# Designing a minibinder for MTH_1000

The target was the UPF0146 protein MTH_1000 from Methanothermobacter thermautotrophicus. The site consisted mostly of loops, offering exposed backbone and a small nonpolar patch among charged side chains.

Target sequence: MWNDLAVYIIRCSGPGTRVVEVGAGRFLYVSDYIRKHSKVDLVLTDIKPSHGGIVRDDITSPRMEIYRGAALIYSIRPPAEIHSSLMRVADAVGARLIIKPLTGEDIVTERKMKLVNYGRTYFYEYIAEVRSR

Starting binder, 76 residues: MSPIDELERLADTQEHRERNRRLVRKLREKLREYRRKLRNESELSEEEARYYREGLREVEEDIEILRYYLRRAAAQ

Structure prediction before any mutation:
Amino acid sequence: MWNDLAVYIIRCSGPGTRVVEVGAGRFLYVSDYIRKHSKVDLVLTDIKPSHGGIVRDDITSPRMEIYRGAALIYSIRPPAEIHSSLMRVADAVGARLIIKPLTGEDIVTERKMKLVNYGRTYFYEYIAEVRSR
Amino acid sequence: MSPIDELERLADTQEHRERNRRLVRKLREKLREYRRKLRNESELSEEEARYYREGLREVEEDIEILRYYLRRAAAQ
Repeated sequence: MWNDLAVYIIRCSGPGTRVVEVGAGRFLYVSDYIRKHSKVDLVLTDIKPSHGGIVRDDITSPRMEIYRGAALIYSIRPPAEIHSSLMRVADAVGARLIIKPLTGEDIVTERKMKLVNYGRTYFYEYIAEVRSR
Repeated sequence: MSPIDELERLADTQEHRERNRRLVRKLREKLREYRRKLRNESELSEEEARYYREGLREVEEDIEILRYYLRRAAAQ
């Protein structure tokens, strides 16, 4: 089930592309899987990092250099308070956004996210519109 | 106090009460459903039993994560 989310993220990302996990708390299964099975440039962020391999950042007041150039931003069970910030940052940098919500949780964002069923899991996905400039 | 009962108490006493109450109700509903199915686990296929065990584990983790978020909010 968590393998399916990781596999989907890998499939949506090319080798050497930047992928950012927001809210990398104590659940490291997905990030460990991605690093073990791919060559993506995975950056982990959290407002209160658990260890030195995680970049401190508050997505509601983001340091944009972290997200610039990212192909994909994902967050696993984020607090509802940051859902709109996740989308705003993804829009700003043109990244695909994936949110794995708490069970039964509604996504609180300005634009609708698409529900994706993949293997034995589900998550919400948003693809930022391509901008002419 | 059970984790889900504490979660309900926390949701009642904090900002965004209606959003949090709704989420707690959904978690409680899923918790009850999965526990009910697993009480008669021997009557389930191997695939069904795995589905409900994995679902139960996910709901229990979700409850712990939401408790963590709400406790942090209460401490400010």

The binder's helix 2 faced the target's acidic Glu81, Glu105 and Asp106, while helix 3 faced its basic Arg77, Lys100 and Arg120. Both helices met the target loop carrying Leu102, Thr103 and Gly104. All structures and effects on binding described here were computed predictions, not laboratory measurements. Each mutant was made from, and compared with, the best design up to that point, called the parent.

## Helix 3 and the target's Arg77

The mutant I65E/Y69G changed binder Ile65, which lay against target Arg77 and Leu102, and binder Tyr69, which hydrogen-bonded to the Arg77 backbone and covered target Pro78 and Pro79. The modelled interaction became slightly weaker, and the parent stayed. Glu65 still touched Arg77 and formed a salt bridge with target Arg26, but Gly69 made no lasting contact. The new charge pair probably did not make up for the lost packing.

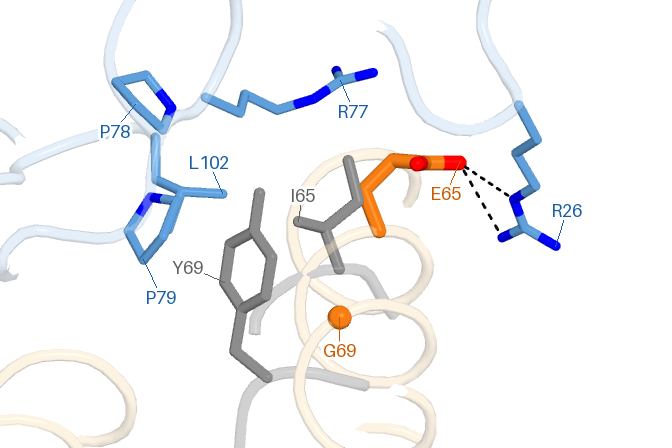
I65E/Y69G, with old side chains in gray, new ones in orange, and target Arg26, Arg77, Pro78, Pro79 and Leu102 in blue. These views use one predicted model apiece and draw its polar contacts as dashes; the description keeps to bonds found in a majority of the models.

E54I/E58Y/D62I replaced binder Glu54, Glu58 and Asp62, the salt-bridge partners of target Arg120, Lys100 and Arg77, respectively. Asp62 also touched target Leu102 and hydrogen-bonded to the side chain and backbone of Thr103. This mutant had a weaker modelled interaction and was dropped. The binder sat differently, with Ile54 on Thr103 and both Tyr58 and Ile62 on Leu102, suggesting that the acids had together helped to position helix 3.

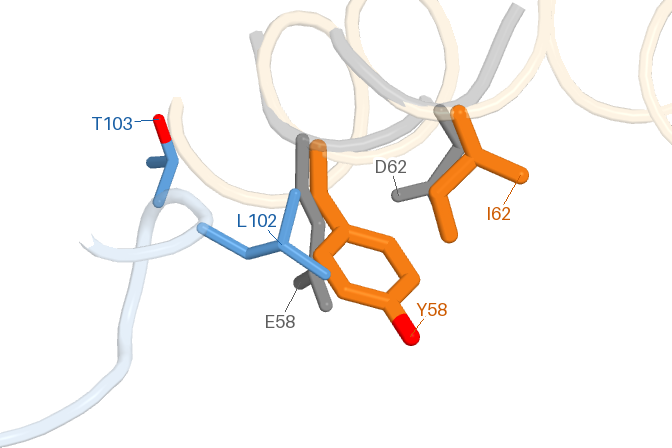
D62I and E58Y near target Leu102 and Thr103, with the parent overlaid on the new pose.

Y69R exchanged only the binder tyrosine that met the target's Arg77 backbone, Pro78 and Pro79. The modelled interaction grew slightly stronger, making this mutant the parent. Arg69 kept the backbone hydrogen bond and the contact with Pro79, although binder Ile65 and Leu66 left target Leu102. A flexible hydrogen-bond donor may have suited this loop, but the contacts alone did not explain the gain.

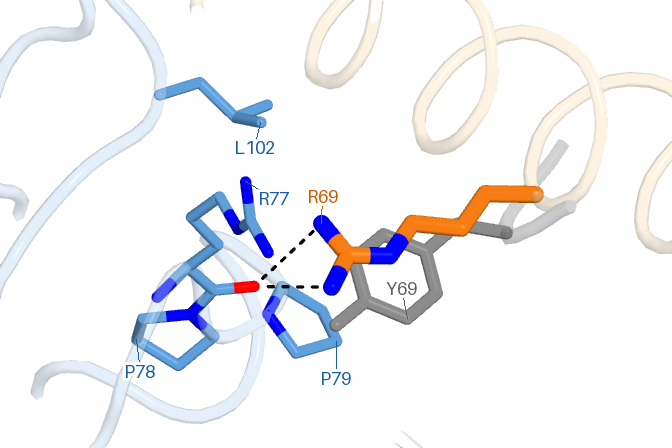
Y69R beside target Arg77, Pro78, Pro79 and Leu102.

## Helix 1 and the rim of the site

L7A shortened a leucine in the binder's helix 1 that had no regular contact with the target. The modelled interaction was essentially unchanged, so the parent remained. Ala7 also stayed off the target, while binder Arg19 traded its salt bridge with target Glu81 for one with Glu105.

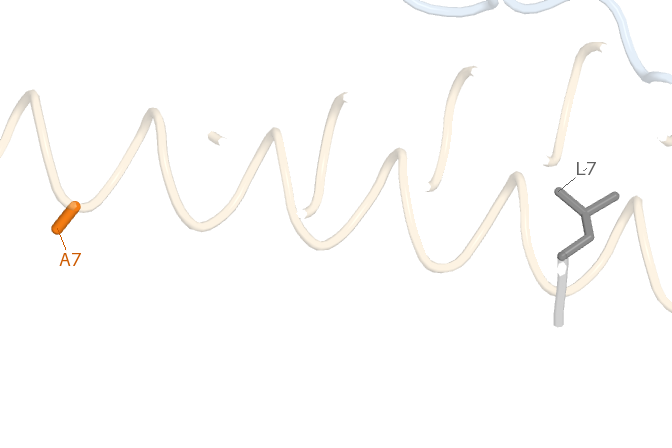
L7A, with the parent overlaid on the new pose and no target residue close enough to draw.

In R22K/R32E/R50E, binder Arg22 had only grazed target Asp106, Arg32 had no target partner, and Arg50 had rested against the similarly charged target Arg120. A slightly stronger modelled interaction followed, and all three replacements were carried forward. Lys22 formed a salt bridge with Asp106, Glu50 scarcely reached Arg120, and binder Leu23 gained contact with target Leu102. Better charge matching was a plausible cause, though no single replacement could be credited.

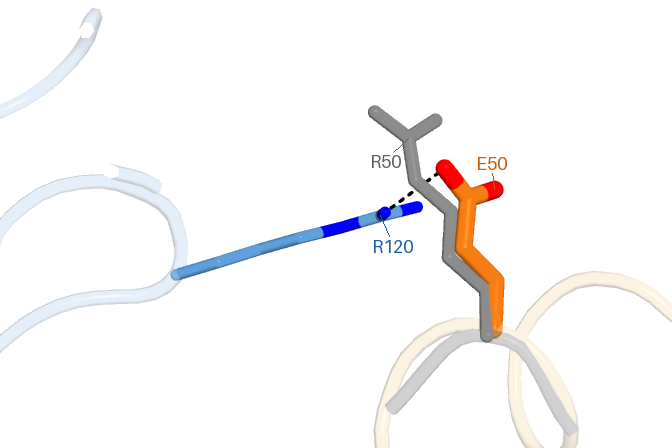
R50E next to target Arg120.

## Along the face of helix 3

E50R/I65T/R69Y altered binder Glu50, at the fringe of target Arg120; Ile65, against target Arg77; and Arg69, on the Arg77 backbone and Pro79. The modelled interaction weakened, and the mutant was set aside. Arg50 again put like charges together, Thr65 touched target Arg77 and Leu102, and Tyr69 returned to both prolines. Undoing the earlier replacement at position 69 probably contributed.

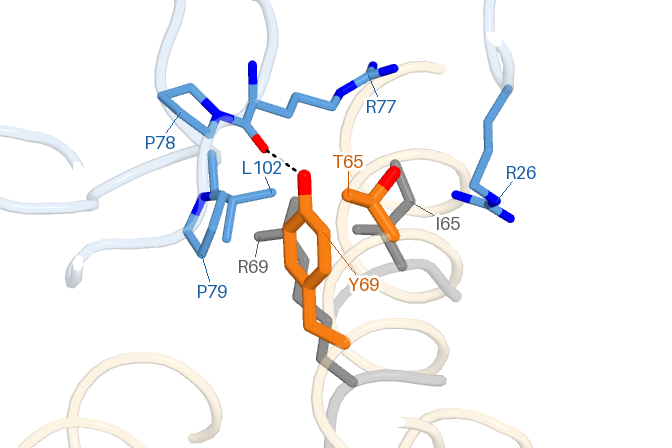
R69Y and I65T among target Arg26, Arg77, Pro78, Pro79 and Leu102.

K37R/I65V/R69Y changed the same binder pair beside target Arg77, along with Lys37, which lay off the interface. Here the modelled interaction was slightly weaker, and the parent was kept. Arg37 found no partner, Val65 touched target Arg77 and Leu102, and Tyr69 covered the prolines. The tyrosine was again a suspect, although the other replacements could also have mattered.

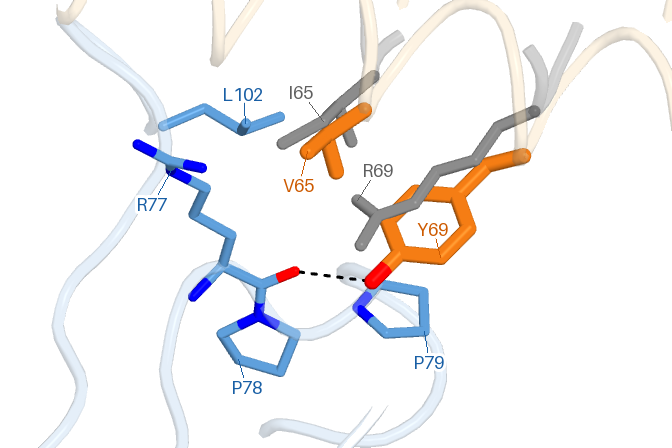
R69Y and I65V with target Arg77, Pro78, Pro79 and Leu102.

E58W/E61Y/D62R replaced binder Glu58, which met target Met1 and Lys100, and Glu61 and Asp62, which both paired with target Arg77. Asp62 also held target Thr103. The modelled interaction became far weaker, and the mutant was discarded. The binder could no longer be placed reliably, so no new contacts could be read. Bulky rings and a positive charge were probably poor substitutes for acids facing a basic surface.

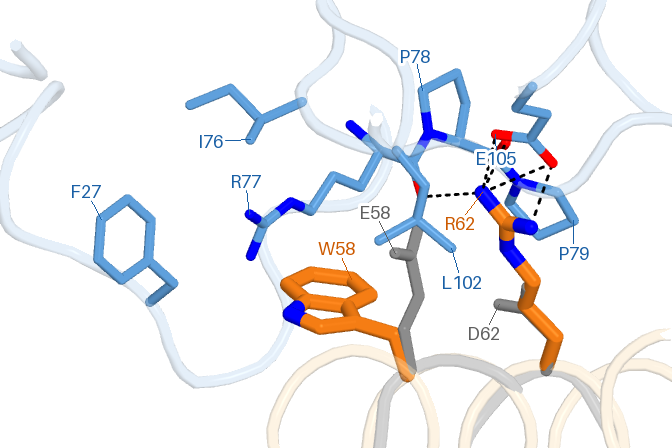
D62R and E58W near target Phe27, Arg77, Leu102 and Glu105, with the parent overlaid on the new pose.

## Behind the contact surface

Q14S/N20V/K37A involved binder Gln14 in a loop and Asn20 and Lys37 in helix 2, none in steady contact with the target. The modelled interaction strengthened slightly, and this mutant became the parent. The new side chains also stayed off the target, but binder Leu27 now rested on target Thr103. The effect was presumably indirect, perhaps through the way helix 2 settled.

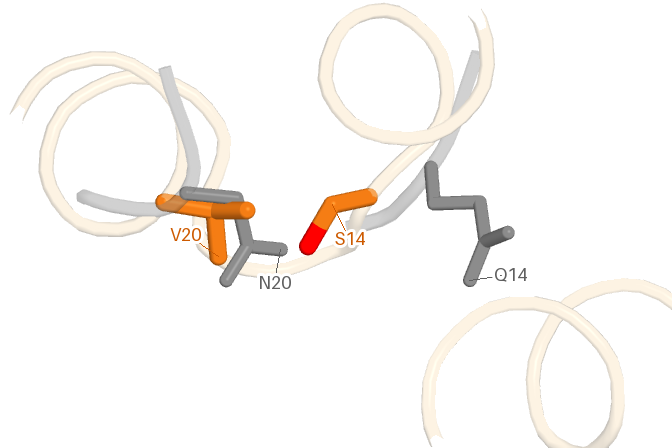
Q14S and N20V, with no target residue near enough to show.

T13I replaced a threonine in the binder's helix 1 that had no target partner. No appreciable change appeared in the modelled interaction, and the replacement was not kept. Ile13 remained outside the interface, and a new hydrogen bond from binder His16 to target Glu81 brought no evident benefit.

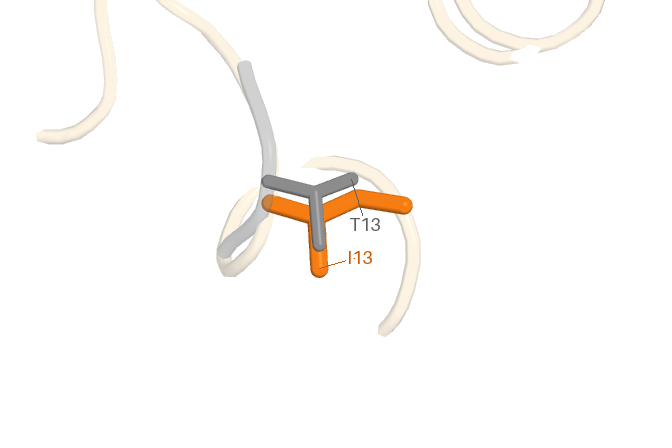
T13I, with no target residue within drawing range.

## Helix 3 from the target's prolines to Arg120

R69Y, now alone, removed the binder arginine that met the target's Arg77 backbone and Pro79. The modelled interaction got weaker, so Arg69 stayed. Tyr69 kept those contacts and added target Pro78, but binder Arg19 lost target Ala80, and binder Leu27 and Lys30 lost Thr103. The ring may have fitted locally at the expense of helix 2. With the forward replacement, this isolated a predicted preference for arginine over tyrosine.

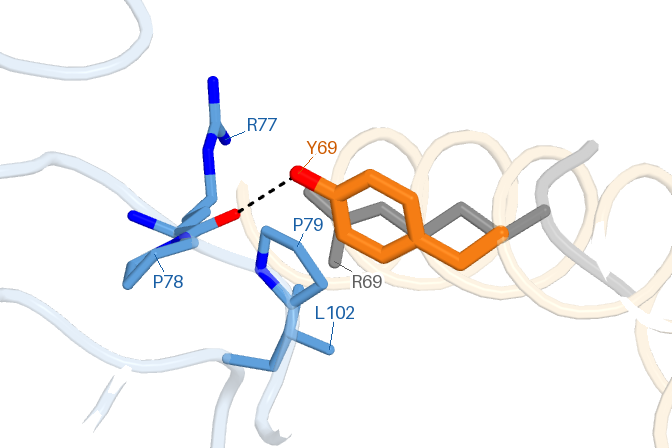
R69Y against target Arg77, Pro78, Pro79 and Leu102.

E54F put a ring in place of binder Glu54, which in this parent only brushed target Met1 and Arg120. The result was a weaker modelled interaction, and Glu54 was retained. Phe54 lay against Met1, while binder Glu50 paired with Arg120. An acid probably suited this polar edge better than a large hydrophobic group, even without a persistent salt bridge.

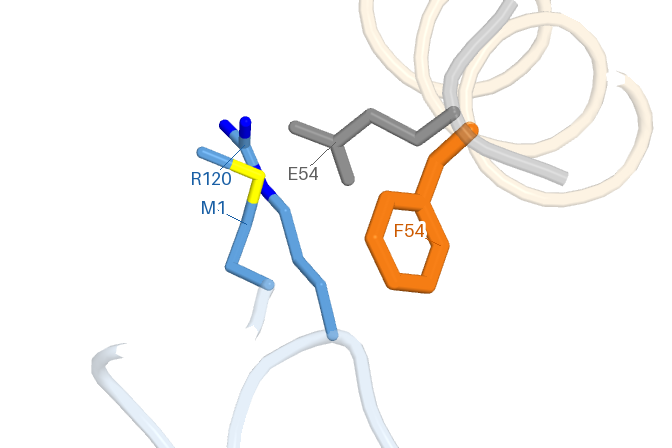
E54F with target Met1 and Arg120.

V59Y/D62H changed binder Val59, which rested on target Thr103, and Asp62, which linked target Arg77 to Leu102 and Thr103. The modelled interaction weakened greatly, leaving the parent in place. No dependable binding pose emerged. Histidine lacks the carboxylate that joined those loops, and tyrosine may have been too large for the valine's space, but the two effects could not be separated.

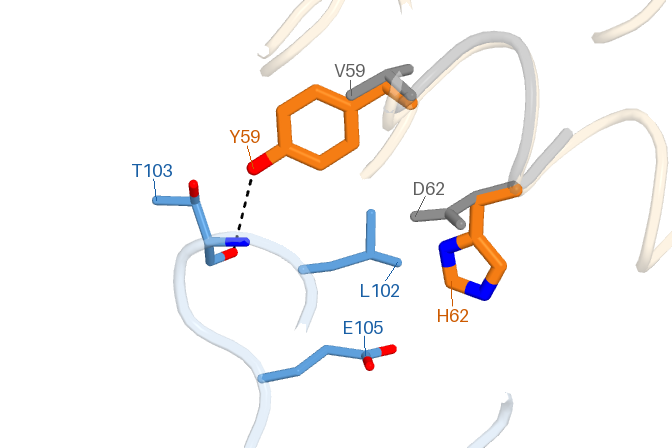
D62H and V59Y near target Leu102, Thr103 and Glu105, with the parent overlaid on the new pose.

K22R/E50R restored two starting arginines, replacing binder Lys22, paired with target Asp106, and Glu50, just within reach of target Arg120. The modelled interaction stayed about the same, and the parent was retained. Arg22 kept the salt bridge, and Arg50 again lay against Arg120. Repulsion at this edge therefore seemed to cost little, casting doubt on charge matching as the reason for the earlier gain.

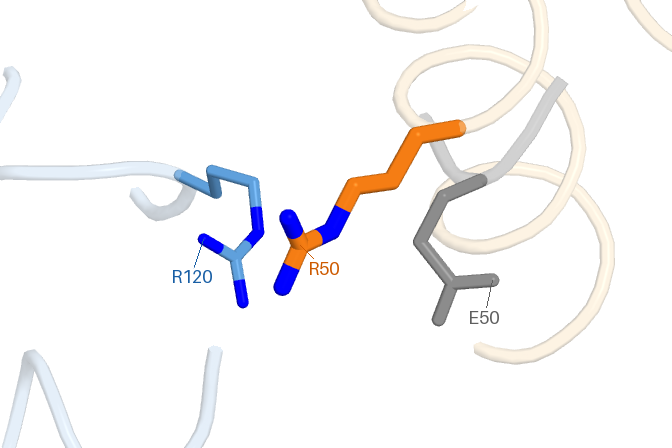
E50R beside target Arg120.

## Around the target's Thr103 and Gly104

L27V/E58Y altered binder Leu27, in contact with target Thr103, and Glu58, salt-bridged to target Lys100. The modelled interaction was far weaker, and neither replacement survived. Tyr58 touched target Met1 and hydrogen-bonded to Trp2 and, through its own backbone, Arg77. However, the Lys100 bridge was gone, Val27 hardly reached Thr103, and binder Val59 lost it. The new contacts were apparently worth less than those they displaced.

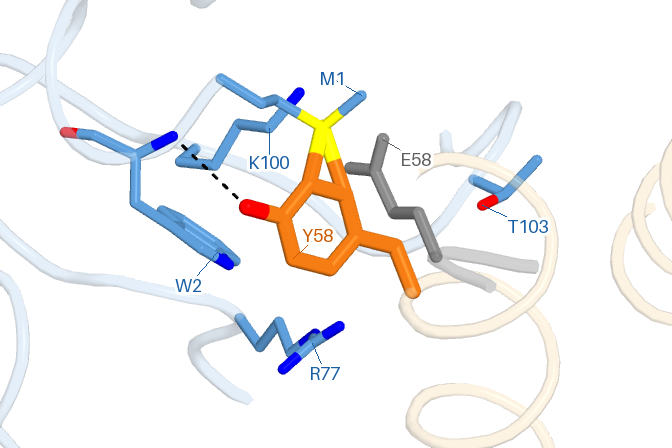
E58Y among target Met1, Trp2, Arg77, Lys100 and Thr103.

H16E/K26I/V59T replaced binder His16, lightly touching target Glu81, and Lys26 and Val59, which lay on target Gly104 and Thr103, respectively. A much weaker modelled interaction ruled this mutant out. Ile26 stayed on Gly104, but Glu16 placed an acid beside Glu81, and Thr59 lost its hold on the target. The salt bridges from binder Arg19 to Glu81 and from Lys22 to target Asp106 also disappeared. Repulsion and lost nonpolar packing may both have contributed.

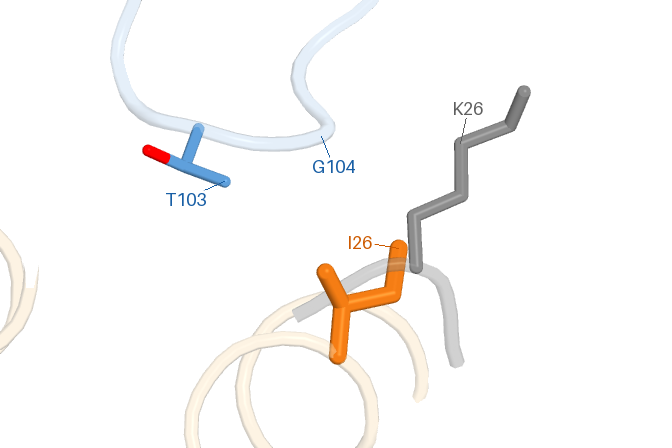
K26I near target Thr103 and Gly104.

K26N changed only the binder lysine lying on target Gly104. The modelled interaction held roughly level, and Lys26 was kept. Asn26 preserved the contact and added a hydrogen bond to the Gly104 backbone, suggesting that this position did not require a positive charge.

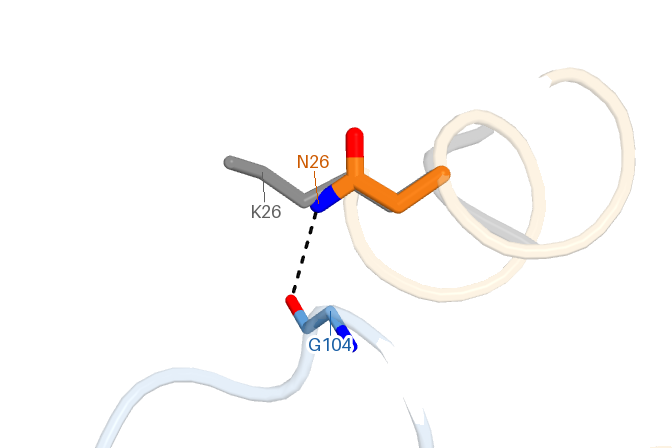
K26N next to target Gly104.

## Helix 1 behind the interface

L7A/D12E changed binder Leu7 and Asp12, neither of which steadily touched the target. The modelled interaction became slightly stronger, and both replacements were adopted. Neither new residue joined the interface, although binder Ile65 regained target Leu102. L7A alone had been neutral in an earlier parent, so Glu12 or the combination may have mattered, but the contacts did not reveal how.

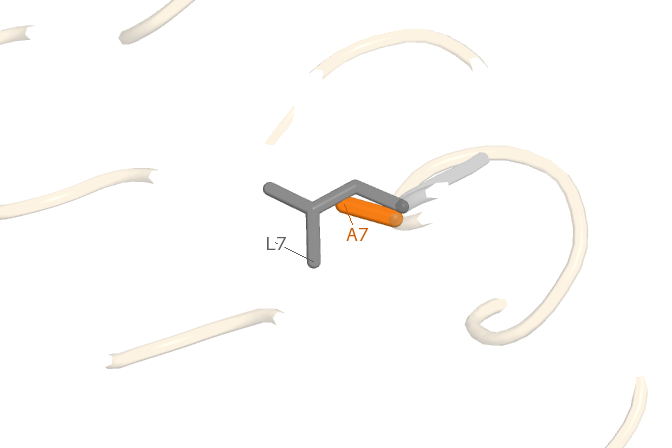
L7A, with no target residue close enough to appear.

## The whole interface

That mutant was the best design overall, carrying L7A/D12E/Q14S/N20V/R22K/R32E/K37A/R50E/Y69R. Slight gains had added up to a modelled interaction far stronger than at the start, with a confidently predicted interface.

Final binder: MSPIDEAERLAETSEHRERVRKLVRKLREKLEEYRRALRNESELSEEEAEYYREGLREVEEDIEILRYRLRRAAAQ

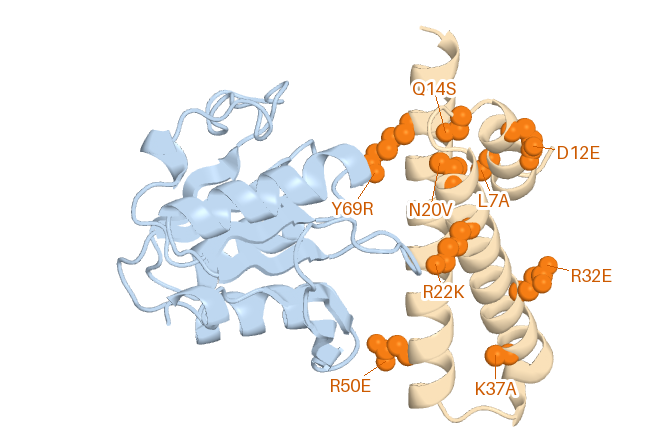
The final complex, with the target in pale blue, the binder in pale orange, and side chains that differ from the start as orange spheres.

The predictions favored an acidic face on the binder's helix 3: Glu54 toward target Arg120, Glu58 toward Lys100, and Glu61 and Asp62 toward Arg77, with Asp62 also hydrogen-bonding to Thr103. Around these, the binder's aliphatic Leu23, Leu27, Val59 and Ile65, together with Lys30, covered target Leu102 and Thr103. Arginine was preferred to tyrosine at binder position 69, against the target's Arg77 backbone and Pro79. On the acidic side of the site, binder His16 and Arg19 met target Glu81, and either lysine or arginine at position 22 served Asp106. Binder positions 26 and 50 tolerated other polar side chains.

The predictions disfavored phenylalanine at binder position 54 and every mutant that gave up Glu58, Asp62 or Val59, or set an acid beside target Glu81, although those latter changes were only seen in combinations. Overall, they favored keeping the charge pairs and the modestly sized nonpolar side chains over adding aromatic bulk to gain new contacts.